# Shaping a minibinder against a molybdopterin synthase sulfur carrier subunit

The most distinctive residue of this site was a phenylalanine in a loop near the C terminus of the target, the molybdopterin synthase sulfur carrier subunit from the PVC group. A 78-residue minibinder gathered several side chains around its ring. All structures and outcomes here were computed, so they are plausible predictions that no experiment has checked.

Target sequence: MAEKNIQVRYFAMMGEKRGCQTENLKTAVHTPEELFNELRERHGFKFTTHVVKVAINDRFEDWHTPLKEGDTVAFLPPFSGG

Starting binder: PSPFEEVARVLAPVVKRDARRQGLSFSDAQLLKAARVVLRRFERKGLVDPEGMAKGLDPGSDAFEEMSRIAIRWLQRQ

The predicted pose of the binder on its target:
């Protein structure tokens, strides 16, 4: 599978910083769901796709939307603790 | 004004500031409309609770920053 460069934005509940944490990575996955599962296993996140929303290039997208070279993917957990 | 409207009216200036940093300019009416649209989307998706946010408004928070990014994208597509 062809690898692509993806920028991922996390929020404090998923990262260790006071705010959004950004990671640049090279990956062969095709969808945000696959990407999220890979990162969840690597980092030990407790969230599932049911409560997290995904934005690609600052637009809400479906978990199955194909990723493209250079996409920025944000995984948006509940900010209000809800 | 409702908690929702209070948060939206704080969000609109944040969107304006962030849009200006990207060289973009929108009317105050456009900015407030975008703030309401995005705040409603975040609320309906369970990402924020405007009632809780209004009790301790923090326009520099992660929630406001991310809502601002999405609001600017929404404005650019109108």
């Amino acid at each position: 599978m062809a690898e692509k460069n993806i920028q991922v934005r996390y929020f404090a509940m998923m990262g260790e910083k006071r705010g959004c944490q950004t990671e640049n990575l090279k990956t062969a996955v095709h969808t945000p769901e696959e990407l999220f599962n890979e990162l969840r296993e690597r980092h030990g996140f407790k969230f599932t796709t049911h409560v997290v929303k995904v934005a690609i290039n600052d637009r809400f997208e479906d978990w199955h939307t194909p990723l493209k070279e250079g996409d920025t993917v944000a995984f948006l957990p509940p900010f209000s603790g809800g | 004004p409702s908690p929702f409207e209070e948060v939206a009216r704080v969000l609109a200036p944040v969107v304006k500031r962030d849009a200006r940093r990207q060289g973009l300019s929108f009317s105050d009416a456009q900015l407030l409309k975008a703030a309401r649209v995005v705040l409603r989307r975040f609320e309906r998706k369970g990402l924020v609770d405007p009632e809780g946010m209004a009790k301790g408004l923090d326009p520099g928070s992660d929630a406001f920053e991310e809502m601002s990014r999405i609001a600017i994208r929404w404005l650019q597509r109108q």

That phenylalanine, F79, formed a hydrophobic surface with target F11, F60 and L76, bordered by the charged R9, K53, D58 and R59. The binder met it with helix 2, the following loop and helix 4. Each variant was compared with its parent, the best design at that point.

## R69Q

Binder R69, on helix 4, lay against target R9 and D58, and glutamine removed its positive charge. As far as binding the target went, R69Q was predicted to be strongly detrimental, and it was dropped.

The variant could not be placed reliably on the target. Relieving repulsion with R9 might have seemed helpful, but the arginine's reach, or its attraction to D58, may have mattered more.

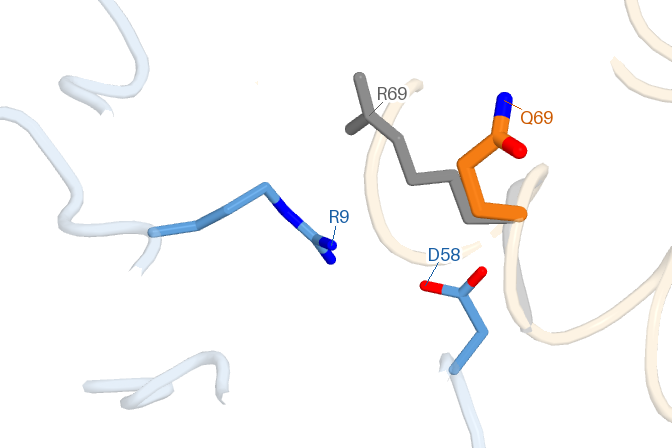
R69Q laid onto the parent's pose, with the old side chain in gray, the new one in orange and target R9 and D58 in blue. These views use one predicted model apiece and draw its polar contacts as dashes; the discussion ignores those that don't recur across predictions.

## D49S/D62N

Two binder aspartates became neutral polar residues. D49, in the loop, had no consistent partner on the target, while D62, on helix 4, touched target F11 and F79. Our model suggested that D49S/D62N greatly hindered recognition of the target, so the parent stayed.

No dependable binding mode emerged. Its place at the interface made D62 the likelier source of the loss, but the two mutations were not separated.

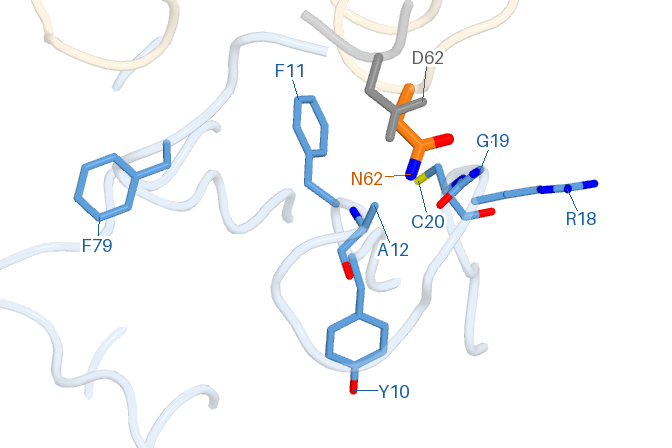
D62N with nearby target residues, including F11, A12, R18 and F79.

## D49V/D62V

The same aspartates became valines, putting a hydrophobic side chain where binder D62 had met target F11 and F79. With D49V/D62V, the binder was expected to end up binding far worse, and the pair was discarded.

The position of the binder was again uncertain. Both pairs removed two negative charges, so charge or aspartate's particular hydrogen bonding may have counted. Valine is also a mediocre helix former.

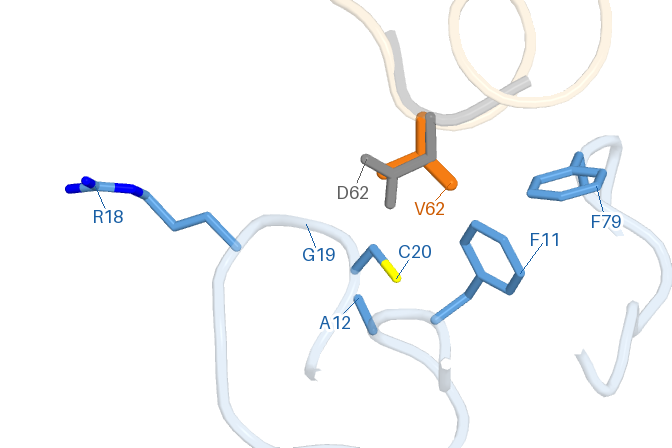
D62V superimposed on the parent's pose, near target F11, A12, R18 and F79.

## I70L

Binder I70, on helix 4, rested against target D58 and F60. Leucine kept its volume but moved the branch point outward. The I70L binder was a much weaker predicted hit than the parent and was set aside.

There was no trustworthy complex to inspect. The fit against F60 plausibly depended on shape as well as hydrophobicity.

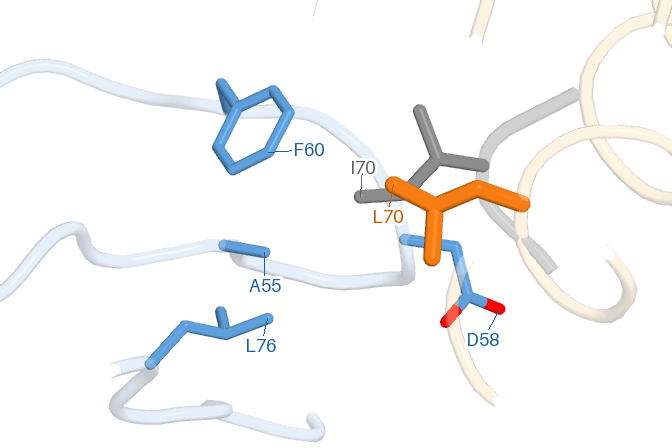
I70L beside target A55, D58, F60 and L76.

## V48Y

In the binder loop, V48 touched target F79, and tyrosine offered a large ring in its place. For V48Y, computed affinity was far lower than the parent's, so valine remained.

The model found no convincing placement. Two aromatic rings can pack well together, but this loop position may have lacked the room.

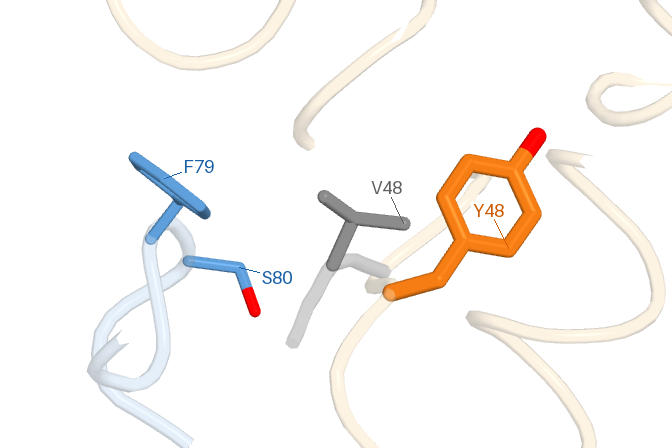
V48Y overlaid on the parent's pose, with target F79 and S80.

## K45T/R69Y

Binder K45, on helix 2, lay along target K53 and F60, while binder R69 met target R9 and D58. Both long, basic side chains were replaced by neutral ones. For target binding, K45T/R69Y was predicted to be highly detrimental, and neither mutation was kept.

The complex was too uncertain to interpret. Threonine may have fallen short of F60, and tyrosine may have been a poor substitute for arginine, but their effects could not be told apart.

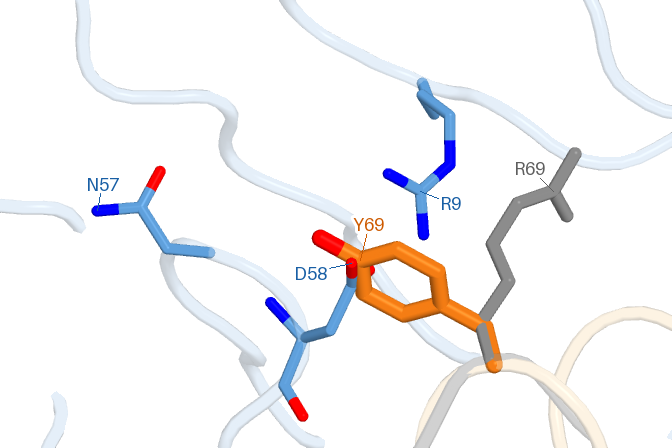
R69Y laid onto the parent's pose, near target R9, N57 and D58.

## L47M

Binder L47 reached from the loop to target K53, F60, L76 and F79, and made a backbone-to-backbone hydrogen bond with F79. Our model suggested that L47M enhanced recognition of the target, and this variant became the parent.

M47 kept the hydrogen bond and the contacts with K53, F60 and L76, although both it and binder V48 ceased to pack against F79. The contacts alone did not explain the gain. Perhaps the flexible, unbranched chain settled more easily among its neighbors.

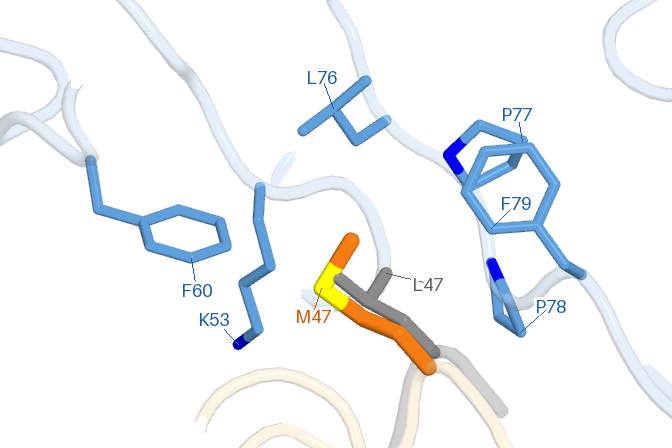
L47M among target K53, F60, L76, P77, P78 and F79.

## M47F

Binder M47, lying against target K53, F60 and L76, was exchanged for phenylalanine. With M47F, the modelled binder ended up binding far worse, and methionine was retained.

No well-defined complex was obtained. A rigid ring probably fitted poorly in a space that accepted leucine and methionine.

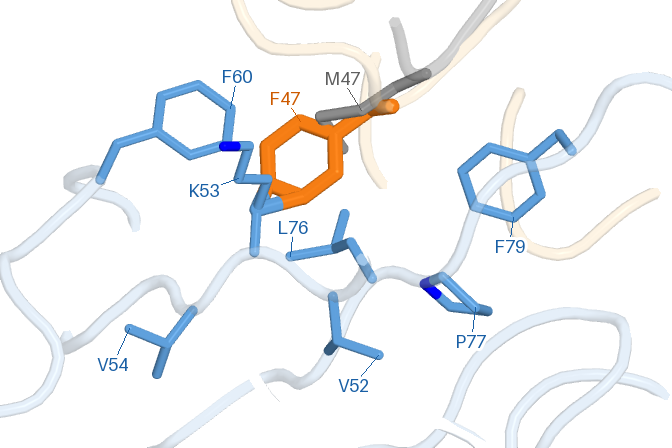
M47F with surrounding target residues, including K53, F60, L76 and F79.

## A63L

Binder A63, on helix 4, touched target F79, and leucine added considerable bulk there. The A63L binder was predicted to be a far weaker hit than the parent and went no further.

Its docking was unresolved. The small alanine likely let the helix approach F79 more closely than leucine could.

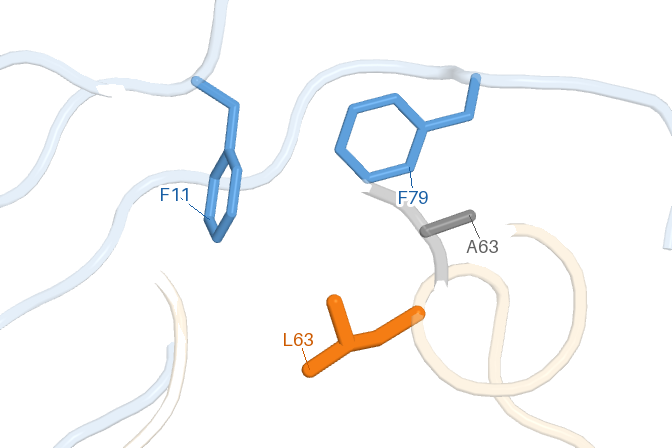
A63L next to target F11 and F79.

## R69Q on the L47M background

Glutamine again replaced binder R69, which in this parent touched target R9 but no longer packed against D58. The variant's computed affinity was far lower than the parent's, and arginine stayed.

Once more the binder had no reliable placement. Lost packing against D58 therefore seemed an insufficient explanation, and the remaining contact did not reveal why arginine was preferred.

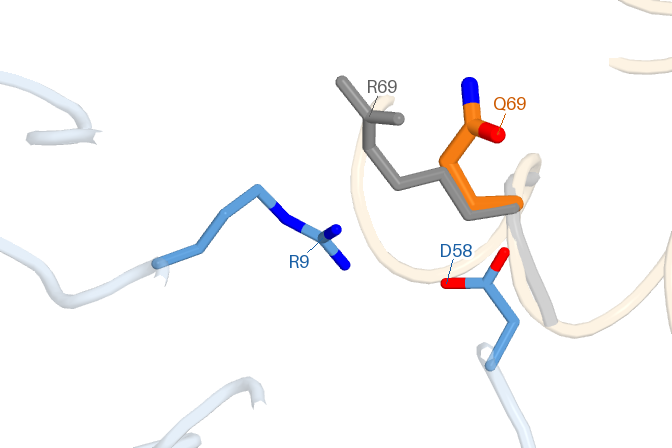
R69Q superimposed on the L47M parent's pose, beside target R9 and D58.

## V48L/R69Q

This variant combined leucine at binder V48, which now only grazed target F79 and S80, with glutamine at binder R69, next to target R9. As far as predicted binding went, V48L/R69Q was severely detrimental, and the parent was unchanged.

The model could not settle on a complex. Since R69Q alone had been very costly, the result said little about leucine at position 48.

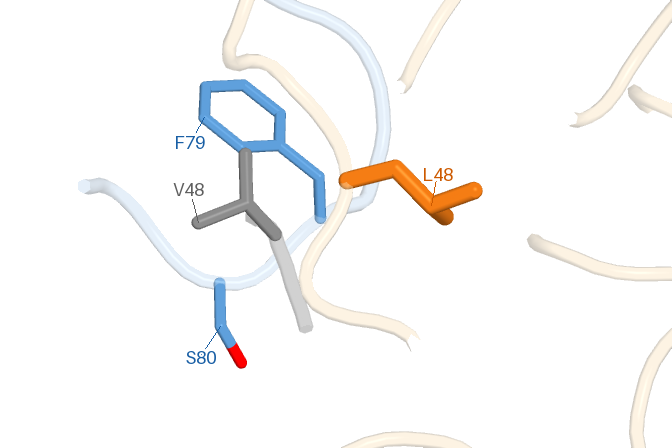
V48L near target F79 and S80.

## E66R

Binder E66, on helix 4, formed a salt bridge with target R9 and lay against F11, L76 and F79. Arginine reversed its charge. Our model suggested that E66R sharply hindered recognition, and it was rejected.

No credible pose remained. A long, positive side chain could have repelled R9 while crowding the hydrophobic surface.

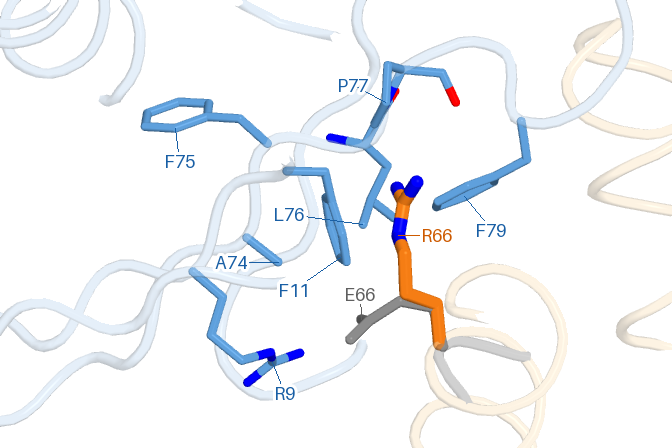
E66R overlaid on the parent's pose, with target residues including R9, F11, L76 and F79.

## E66A

Alanine cut binder E66 back to a methyl group, removing the carboxylate that paired with target R9 beside F11, L76 and F79. With E66A, the binder was predicted to end up binding better, and the mutation joined L47M in the parent.

A66 touched F11 and F79 but gave up the salt bridge and the L76 contact. Elsewhere, binder V48 regained its packing against target F79, binder D62 hydrogen-bonded to the backbone of target A12, and binder R73 packed against target N57.

The salt bridge may not have repaid the cost of holding a bulky, charged group against hydrophobic residues. A small, nonpolar side chain probably let the helix seat better, which would also fit the arginine result.

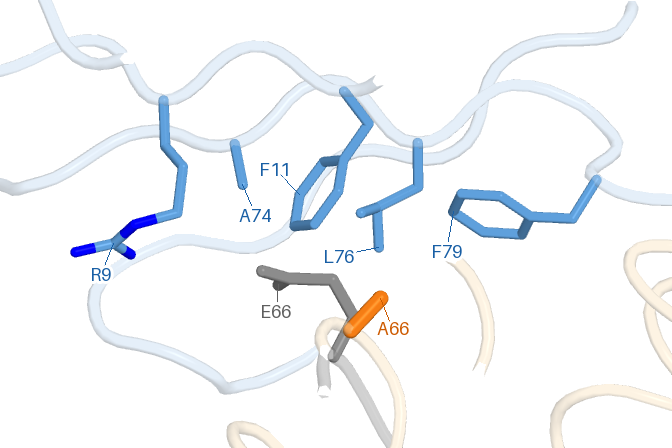
E66A facing target R9, F11, A74, L76 and F79.

## M47L/R77L

Binder M47, against target K53, F60 and L76, reverted to leucine. On helix 4, binder R77, which touched the similarly charged target R59, also became leucine. The M47L/R77L binder was a stronger predicted hit than the parent, and both mutations were carried forward.

L47 kept methionine's contacts and the backbone bond to target F79. L77 still touched R59, while binder R73 lost its packing and hydrogen bond with target N57. Relief of repulsion at R59 was an appealing explanation, especially as methionine had earlier outperformed leucine at position 47, but R77L was never tested alone.

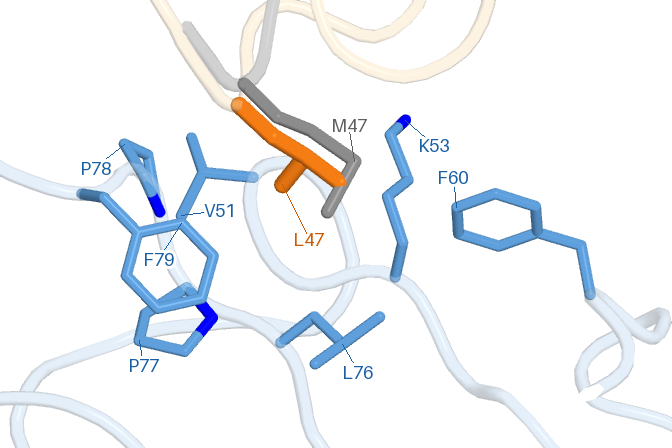
M47L among target residues including V51, K53, F60, L76 and F79.

## L47Y

Tyrosine brought a ring and a hydroxyl to binder position 47, where leucine met target K53, F60 and L76. For L47Y, modelled affinity was far lower than the parent's, so leucine stayed.

Y47 hydrogen-bonded to the backbone of K53, touched K53, F60, P77 and F79, and kept the backbone bond to F79. It no longer reached L76, which binder F42 now contacted. Binder K45 lost target K53, and binder V48 lost F79. As with phenylalanine, a ring seemed to suit this position poorly, and the extra hydrogen bond apparently did not compensate.

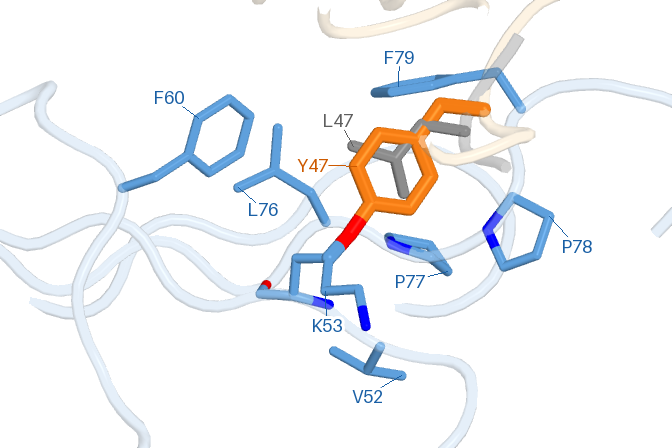
L47Y with target residues including K53, F60, L76, P77 and F79.

## F42Y

Binder F42, on helix 2, touched both target F60 and F79, and tyrosine added only a hydroxyl. In terms of target binding, F42Y was predicted to be very detrimental, and it was not adopted.

Y42 kept F60 but lost F79, and a contact between binder E65 and target F11 also disappeared. The hydroxyl may have been hard to bury among aromatic rings without a hydrogen-bonding partner.

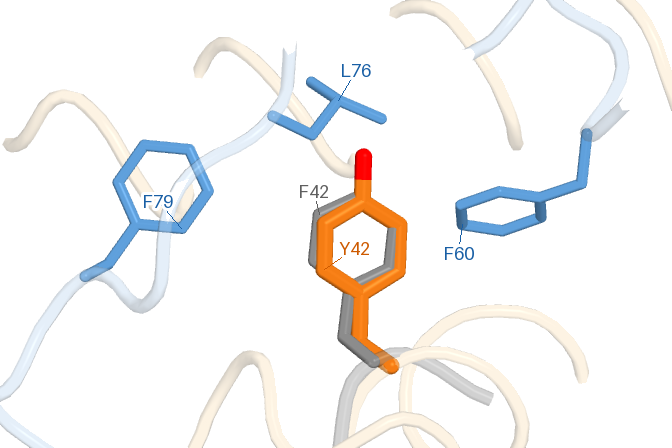
F42Y beside target F60, L76 and F79.

## G46E

Binder G46, in the loop, only brushed target P78, and glutamate gave it a charged side chain. Our model suggested that G46E greatly impaired recognition, and glycine was kept.

E46 made only glancing contact with P78 and F79, but the binder shifted. Its V38 and R41 met target F60, and R41 also reached target K53. Meanwhile binder K45 lost F60, and binder L47 lost both K53 and F60. Glycine may have allowed a backbone turn that held L47 in place.

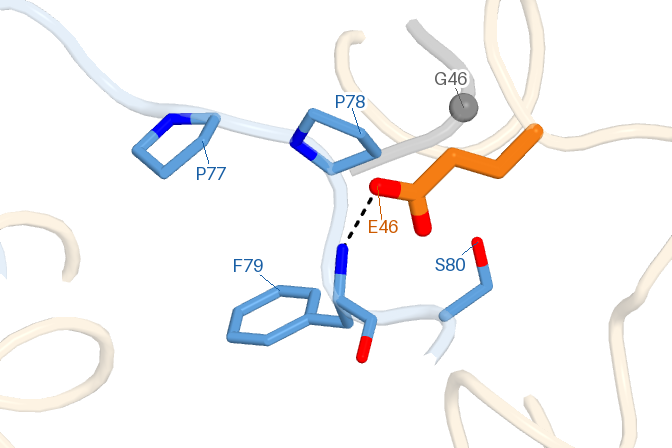
G46E near target P77, P78, F79 and S80.

## The resulting design: E66A/R77L

The best design came from the M47L/R77L variant. Because position 47 had returned to leucine, it differed from the start only by E66A/R77L. It was predicted to bind far better than the starting binder, and its interface was modelled with confidence.

Final binder: PSPFEEVARVLAPVVKRDARRQGLSFSDAQLLKAARVVLRRFERKGLVDPEGMAKGLDPGSDAFEAMSRIAIRWLQLQ

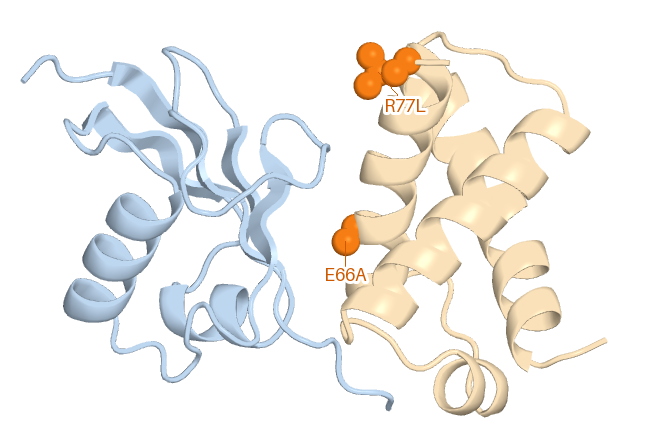
The whole final complex, with the target in pale blue, the binder in pale orange and the E66A/R77L side chains as orange spheres.

## What this target wanted from a binder

The predictions favored a closely fitted hydrophobic cover over target F11, F60, L76 and F79. On the binder, that meant phenylalanine at 42, isoleucine at 70, and leucine or methionine at 47, with its backbone bonded to target F79. Small residues were preferred nearby: alanine at 63 and 66, glycine at 46, and valine over tyrosine at 48.

At the rim, the predictions favored arginine at binder position 69 despite its proximity to target R9. Leucine at 77, facing target R59, was supported only by a paired mutation, as was keeping binder K45, D49 and D62. Binder R73 covered target D58 and R59 but was never varied.

The changes to avoid were rings at 47 or 48, a hydroxyl on the ring at 42, leucine at 63 or 70, glutamate at 46, and long, charged side chains at 66. Charge pairing alone was a poor guide, since the best predicted binder gave up a salt bridge to target R9 and kept an arginine beside it.